Biochemist: The target is a calcium binding protein from Actinomycetota, and the starting design is a 92-residue minibinder.

Target: MRSPNRAALEALVAEATVDCYNESECVTGFYTMLDEHLDMPFQTEVLGAQVTVAGVDLTDENIVAICTRGRSRQRIRILDLPLPTPPPDGAQWIDAYRHWLR

Starting design: HHHSHHEIEELRKEYWELYNEFYKIYEELKKFLEKHPSKEGEKLLNKIYDYLEGHKNVAPHLLEDAIDFLKLLIIIGKEVFEKIKEKAKAAQ

Backbone model:
């Protein structure tokens, strides 16, 4: 996957944040795009081990991934997780969210 | 989301405790690999090192997220290290 260009990211940001009046509403907008469009579940690799991203959730103005490994379940800020190669469909919304926080 | 200076101090203390726990895993793995070299072990060691070097200082607004991720890293690091130890035992 090629790195997303700035103009494409800014268009996604504009779409996710339409009619937002504060940061909290903008984060909710990105959550909505991820909840709707991110192809889940998907697997990523953390310290050489596979971790399944089973869903996303919105907590205290953060977007977290619901991460599972066997019986373990953790909530990890979506931006702290590496994306797999190839990335899941809808990953452009993670890139847009990262760009917006930049 | 606002944290008081007291709340930030408490988060920073928790983060430092977890950072030191992860650093202990790094040291134990390094010592283990001196006696039991393995490719998987070196990959884990390098990933732990990279995290520790990049996260010596964490901005106050990122501390809660960093704590959550570091807890995950410790759990996974211990599990992968145990598998590395078991592979070394089986190869004797």
């Amino acid at each position: 996957m090629r790195s997303p260009n700035r103009a494409a990211l800014e268009a996604l940001v504009a779409e996710a944040t339409v009619d937002c009046y504060n940061e909290s509403e903008c984060v909710t907008g990105f959550y909505t795009m991820l909840d709707e469009h991110l192809d889940m579940p998907f697997q990523t690799e953390v310290l050489g081990a596979q971790v399944t991203v089973a869903g996303v959730d919105l907590t205290d103005e953060n977007i977290v991934a619901i991460c599972t490994r066997g019986r373990s379940r953790q909530r990890i800020r979506i931006l702290d997780l590496p994306l797999p190669t190839p990335p899941p469909d809808g990953a452009q919304w993670i890139d847009a969210y990262r760009h917006w926080l930049r | 989301h606002h944290h008081s200076h007291h709340e930030i101090e408490e988060l920073r203390k928790e983060y430092w405790e977890l950072y030191n726990e992860f650093y202990k895993i790094y040291e134990e793995l390094k010592k283990f690999l001196e006696k039991h070299p393995s490719k998987e072990g070196e990959k884990l060691l390098n990933k732990i090192y990279d995290y520790l070097e990049g996260h010596k200082n964490v901005a106050p607004h990122l501390l809660e997220d960093a704590i959550d991720f570091l807890k995950l890293l410790i759990i996974i690091g211990k599990e992968v290290f145990e598998k590395i130890k078991e592979k070394a035992k089986a190869a004797q």

How does the binder sit?

Structural biologist: Its Phe22 on helix 1, Leu44 and Lys47 on helix 2, and Leu73 and Ile76 on helix 3 gather around the target's loop residue Leu47. Helix 3 also lies against a target strand and forms salt bridges to target Arg69 and Arg77. All structures and outcomes here are predicted, not measured, so real binding may differ.

Biochemist: What does G77A do? That helix 3 glycine only grazes target Leu47.

Structural biologist: The candidate scores about level with the start, which remains the running best. Alanine also just brushes Leu47, so its methyl seems to add little.

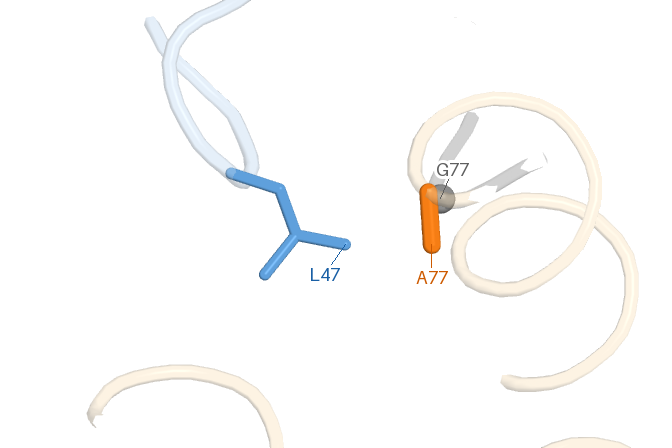
G77A near target Leu47, with the old residue gray, the new one orange and the target blue. Each close-up shows one of several predicted models, with close polar atoms joined by dashes; some don't hold up in repeat predictions, and the text doesn't count them.

Biochemist: And I48S, on helix 2, where isoleucine hardly meets target Leu47?

Structural biologist: The modelled interaction gets much weaker. Serine's contact is similarly marginal, so the cause may be lost hydrophobic packing within the binder.

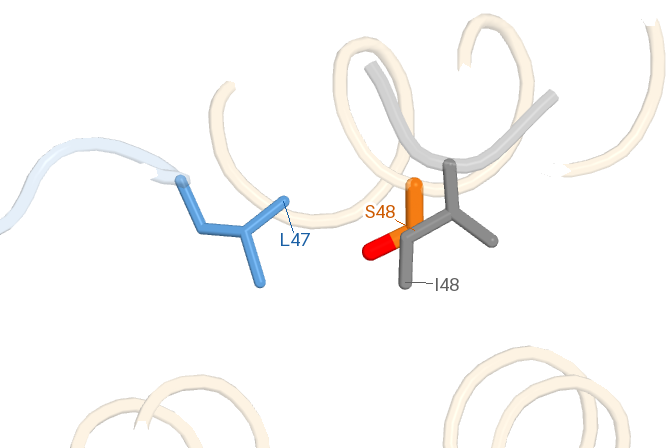
I48S beside target Leu47.

Biochemist: What about L62Q, at a helix 3 leucine that skims target Arg77?

Structural biologist: Predicted binding is essentially unchanged, and the substitution is not kept. Glutamine makes no consistent target contact, suggesting that this light touch matters little.

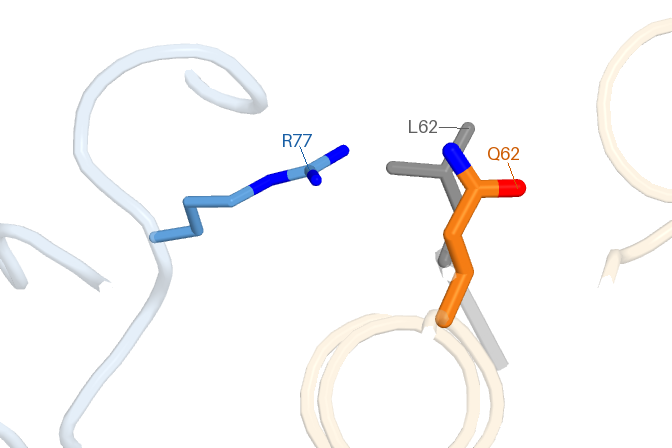
L62Q with target Arg77.

Biochemist: Binder Lys47 rests on target Leu47. How does K47V fare?

Structural biologist: It scores far below the running best. Valine still meets Leu47, but its short, beta-branched side chain may suit this helical position poorly.

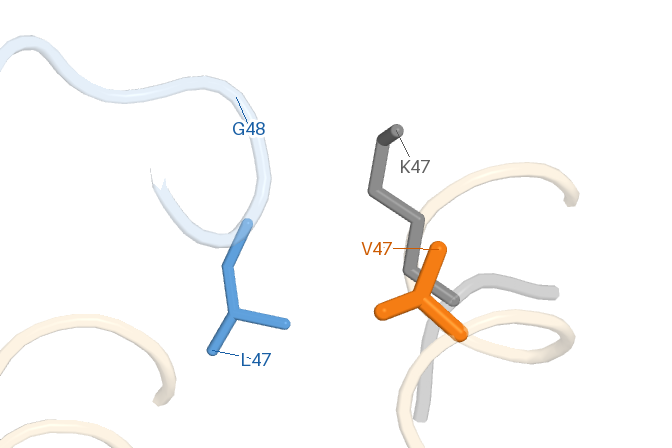
K47V near target Leu47 and Gly48.

Biochemist: F22L replaces a ring lying against target Leu47. What follows?

Structural biologist: It is predicted to diminish binding sharply. Leucine loses steady contact with the target, although binder Ile48 now meets Leu47. The ring's reach is probably needed.

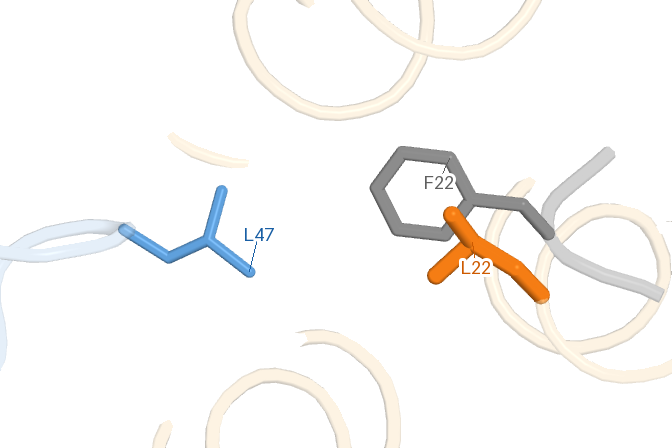
F22L with target Leu47.

Biochemist: What if the lysine against target Leu47 becomes aromatic, with K47Y?

Structural biologist: This is expected to be a much weaker binder. No reliable bound arrangement emerges, so crowding by the ring is only a guess.

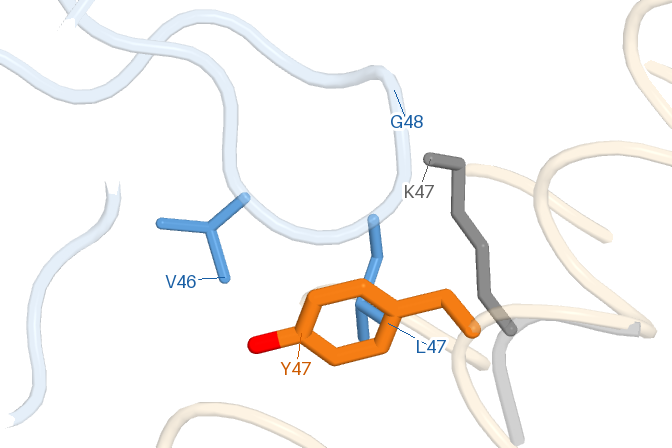
K47Y with target Val46, Leu47 and Gly48.

Biochemist: On helix 3, Phe69 covers target Ile76 and Asp80. What does F69I do?

Structural biologist: The modelled interaction weakens greatly. Isoleucine touches both residues, but binder Asp65 loses its hydrogen bond to target Asn62 and sits near the similarly charged Asp80. The changed shape may shift the helix.

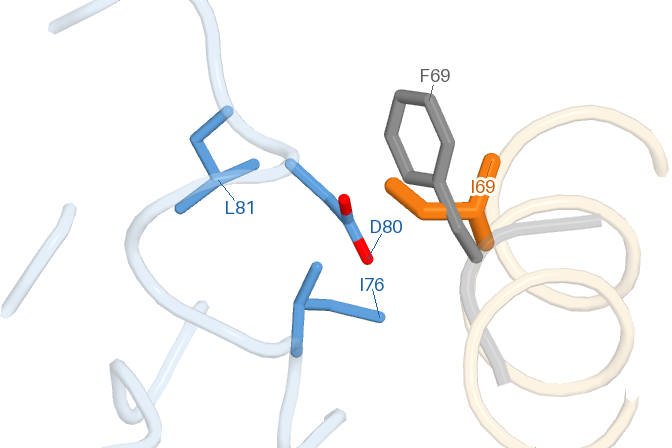
F69I with target Ile76, Asp80 and Leu81.

Biochemist: And F69R, replacing that same ring over target Ile76 and Asp80?

Structural biologist: It also scores far below the running best. Arginine touches Asp80 without a salt bridge and leaves Ile76. A broad, nonpolar face seems to fit better.

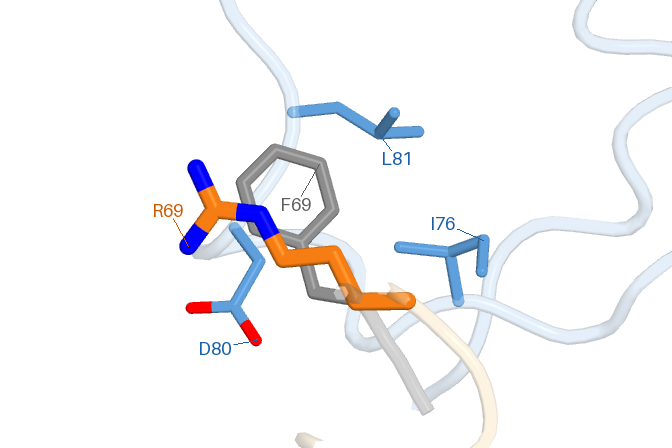
F69R with target Ile76, Asp80 and Leu81.

Biochemist: Binder Leu44 presses on target Leu47. How about L44M?

Structural biologist: It is predicted to impair binding severely. Methionine keeps the contact and binder Ile48 and Tyr51 join in, but binder Lys47 comes off Leu47, and binder Asp65 stops packing against target Arg77. The new shape apparently disturbs the wider fit.

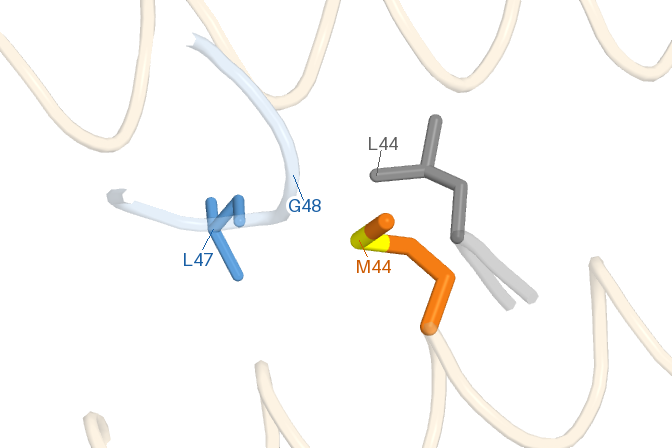
L44M near target Leu47 and Gly48.

Biochemist: What of L72Y, where the helix 3 leucine lies on target Gln74 and Ile76?

Structural biologist: A much weaker binder is expected. Tyrosine keeps both partners, so the contacts don't explain it; its bulk or hydroxyl may be hard to accommodate.

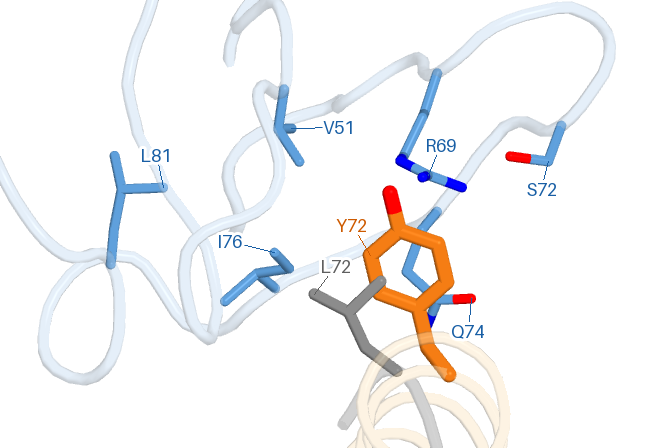
L72Y among target residues including Gln74 and Ile76.

Biochemist: And L44V, back at a leucine bearing on target Leu47?

Structural biologist: It scores far lower. Valine scarcely reaches Leu47, and binder Ile48 and Tyr51 again make contact as binder Lys47 withdraws. Together with methionine, this suggests that leucine's particular shape matters.

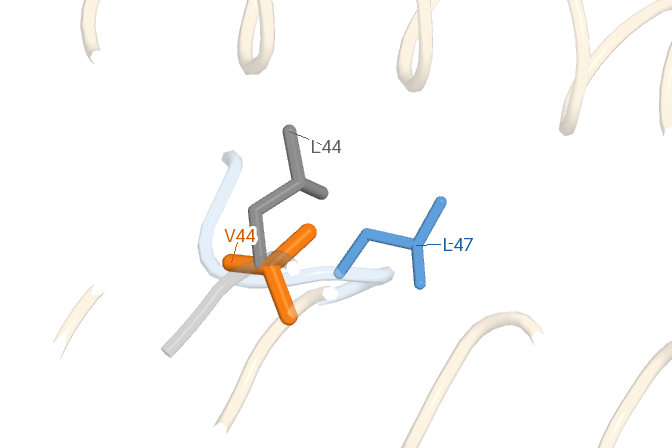
L44V beside target Leu47.

Biochemist: Glu79 on helix 3 forms a salt bridge with target Arg69. What happens with E79H?

Structural biologist: The modelled interaction gets far weaker, and the binder's placement becomes uncertain. Histidine, being mostly neutral, presumably cannot replace the charge pairing.

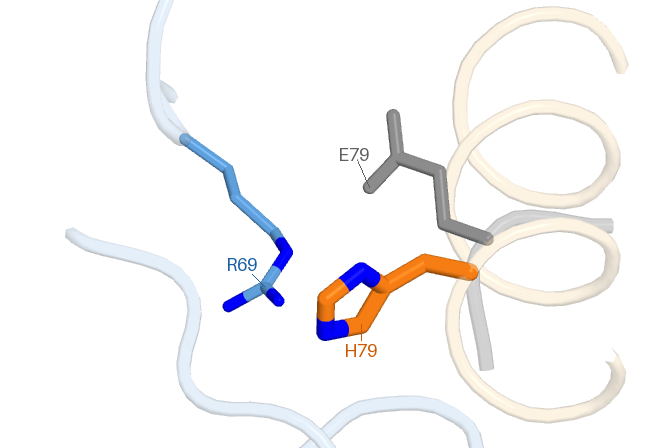
E79H with target Arg69.

Biochemist: How does L73N fare, at another leucine touching target Leu47?

Structural biologist: It is predicted to diminish binding greatly. There is no dependable pose to inspect, but a polar amide would probably be costly to bury in this hydrophobic cluster.

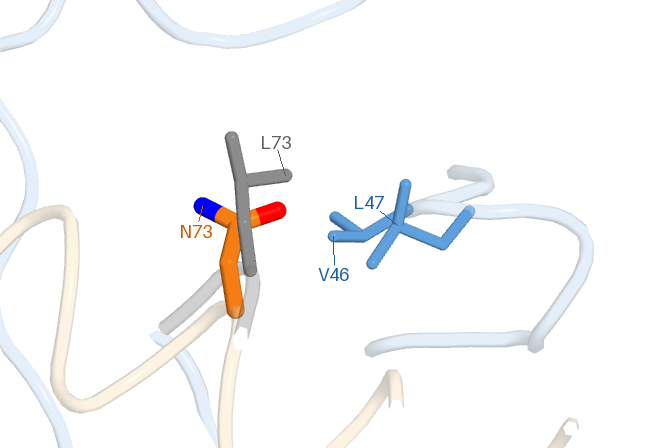
L73N with target Val46 and Leu47.

Biochemist: Asp65 on helix 3 hydrogen-bonds to target Asn62 and lies against target Arg77, forming a salt bridge. What about D65H?

Structural biologist: It is predicted to improve binding and becomes the running best. Histidine gives up the salt bridge but keeps the hydrogen bond and packs against both Asn62 and Arg77. Added packing, or less negative charge near target Asp80, may outweigh that loss. Binder Lys83 approaches the like-charged target Arg69, but it also does so with I48S, K47V and F69I, so that seems not to decide the outcome.

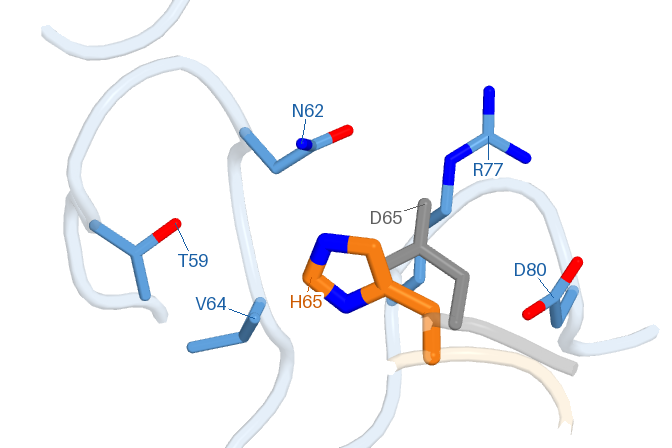
D65H among target residues including Asn62, Arg77 and Asp80.

Biochemist: With His65 in place, what does I75M do? That helix 3 isoleucine only brushes target Gln74.

Structural biologist: The modelled interaction gets stronger, making D65H+I75M the running best. Methionine settles against target Ser72, probably because its longer, flexible chain reaches further.

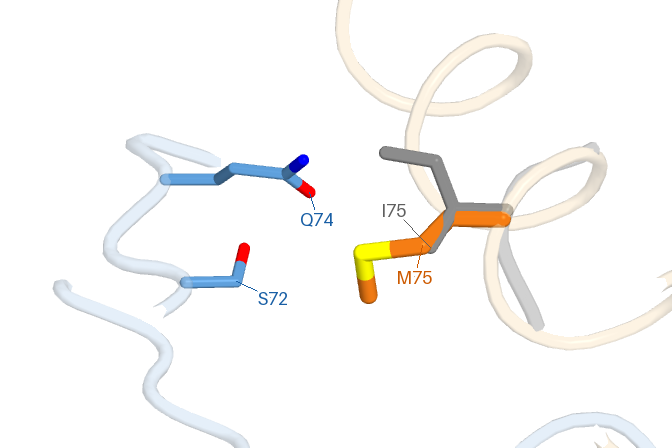
I75M with target Ser72 and Gln74.

Biochemist: Binder Ile76 contacts target Val46, Leu47 and Arg69. And I76V?

Structural biologist: It scores below the running best. Valine only grazes those residues and target Ala49. Binder Tyr51 gains contact with Leu47, and binder Leu72 a backbone hydrogen bond to target Gln74, but these apparently don't repay the looser packing.

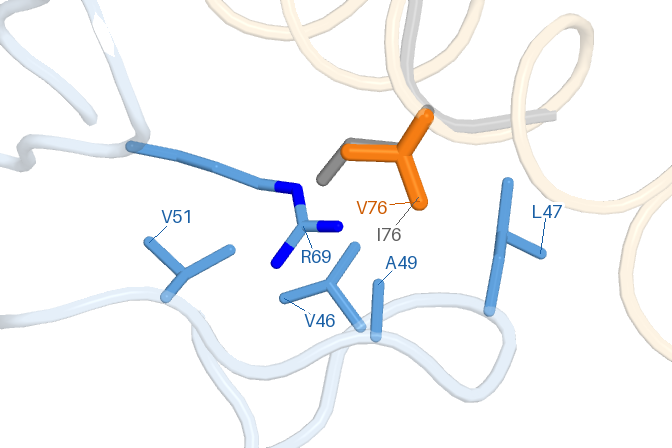
I76V among target residues including Val46, Leu47, Ala49 and Arg69.

Biochemist: What does K47L do to the lysine's contact with target Leu47?

Structural biologist: Predicted binding stays about the same, so the running best stands. Leucine preserves the contact, and binder His1 gains a backbone hydrogen bond to target Glu61, of unclear importance. Lysine probably contributes through its hydrocarbon stem more than its charge.

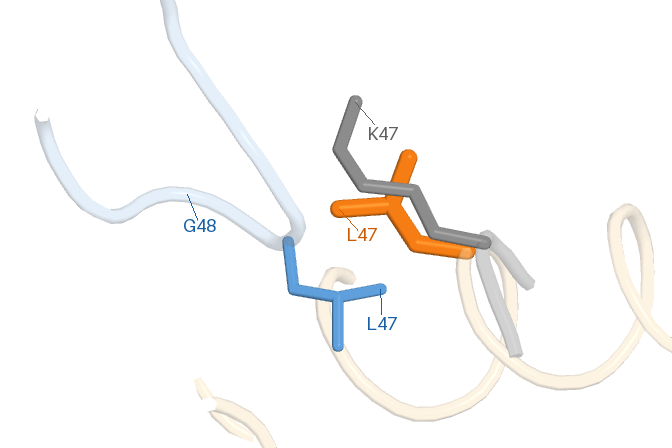
K47L near target Leu47 and Gly48.

Biochemist: Which design comes out best overall?

Structural biologist: D65H+I75M, which is expected to be a much stronger binder than the start and has a confidently predicted interface.

Final design: HHHSHHEIEELRKEYWELYNEFYKIYEELKKFLEKHPSKEGEKLLNKIYDYLEGHKNVAPHLLEHAIDFLKLLIMIGKEVFEKIKEKAKAAQ

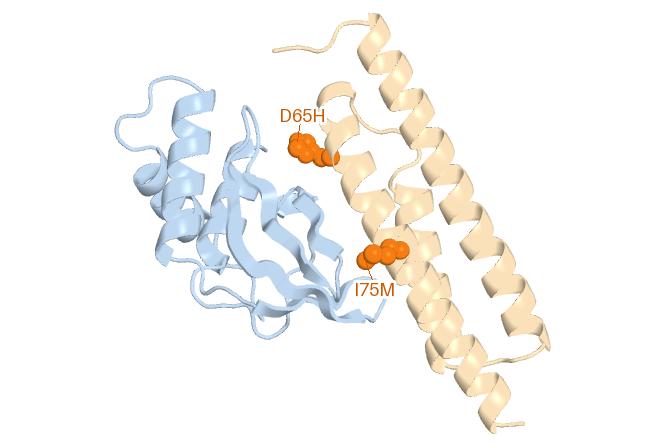
The final complex, with the target pale blue, the binder pale orange and the D65H+I75M side chains as orange spheres.

Biochemist: So what does this target want from a binder?

Structural biologist: The predictions favor a closely fitted hydrophobic pocket around target Leu47, built from binder Phe22, Leu44, Leu73 and Ile76, with lysine or leucine at position 47 and Ile48 retained nearby. Along helix 3, they favor Phe69 and Leu72 over target Ile76, and Glu79 paired with target Arg69. They also prefer histidine at binder position 65, against target Asn62 and Arg77, and methionine at 75, reaching target Ser72.

They argue against shortening the pocket's side chains or making its hydrophobic residues polar, putting tyrosine at binder position 47 or 72, and removing the acid at 79. Even swaps that stay hydrophobic, such as L44M and F69I, are predicted to cost a great deal, so shape appears to matter alongside hydrophobicity.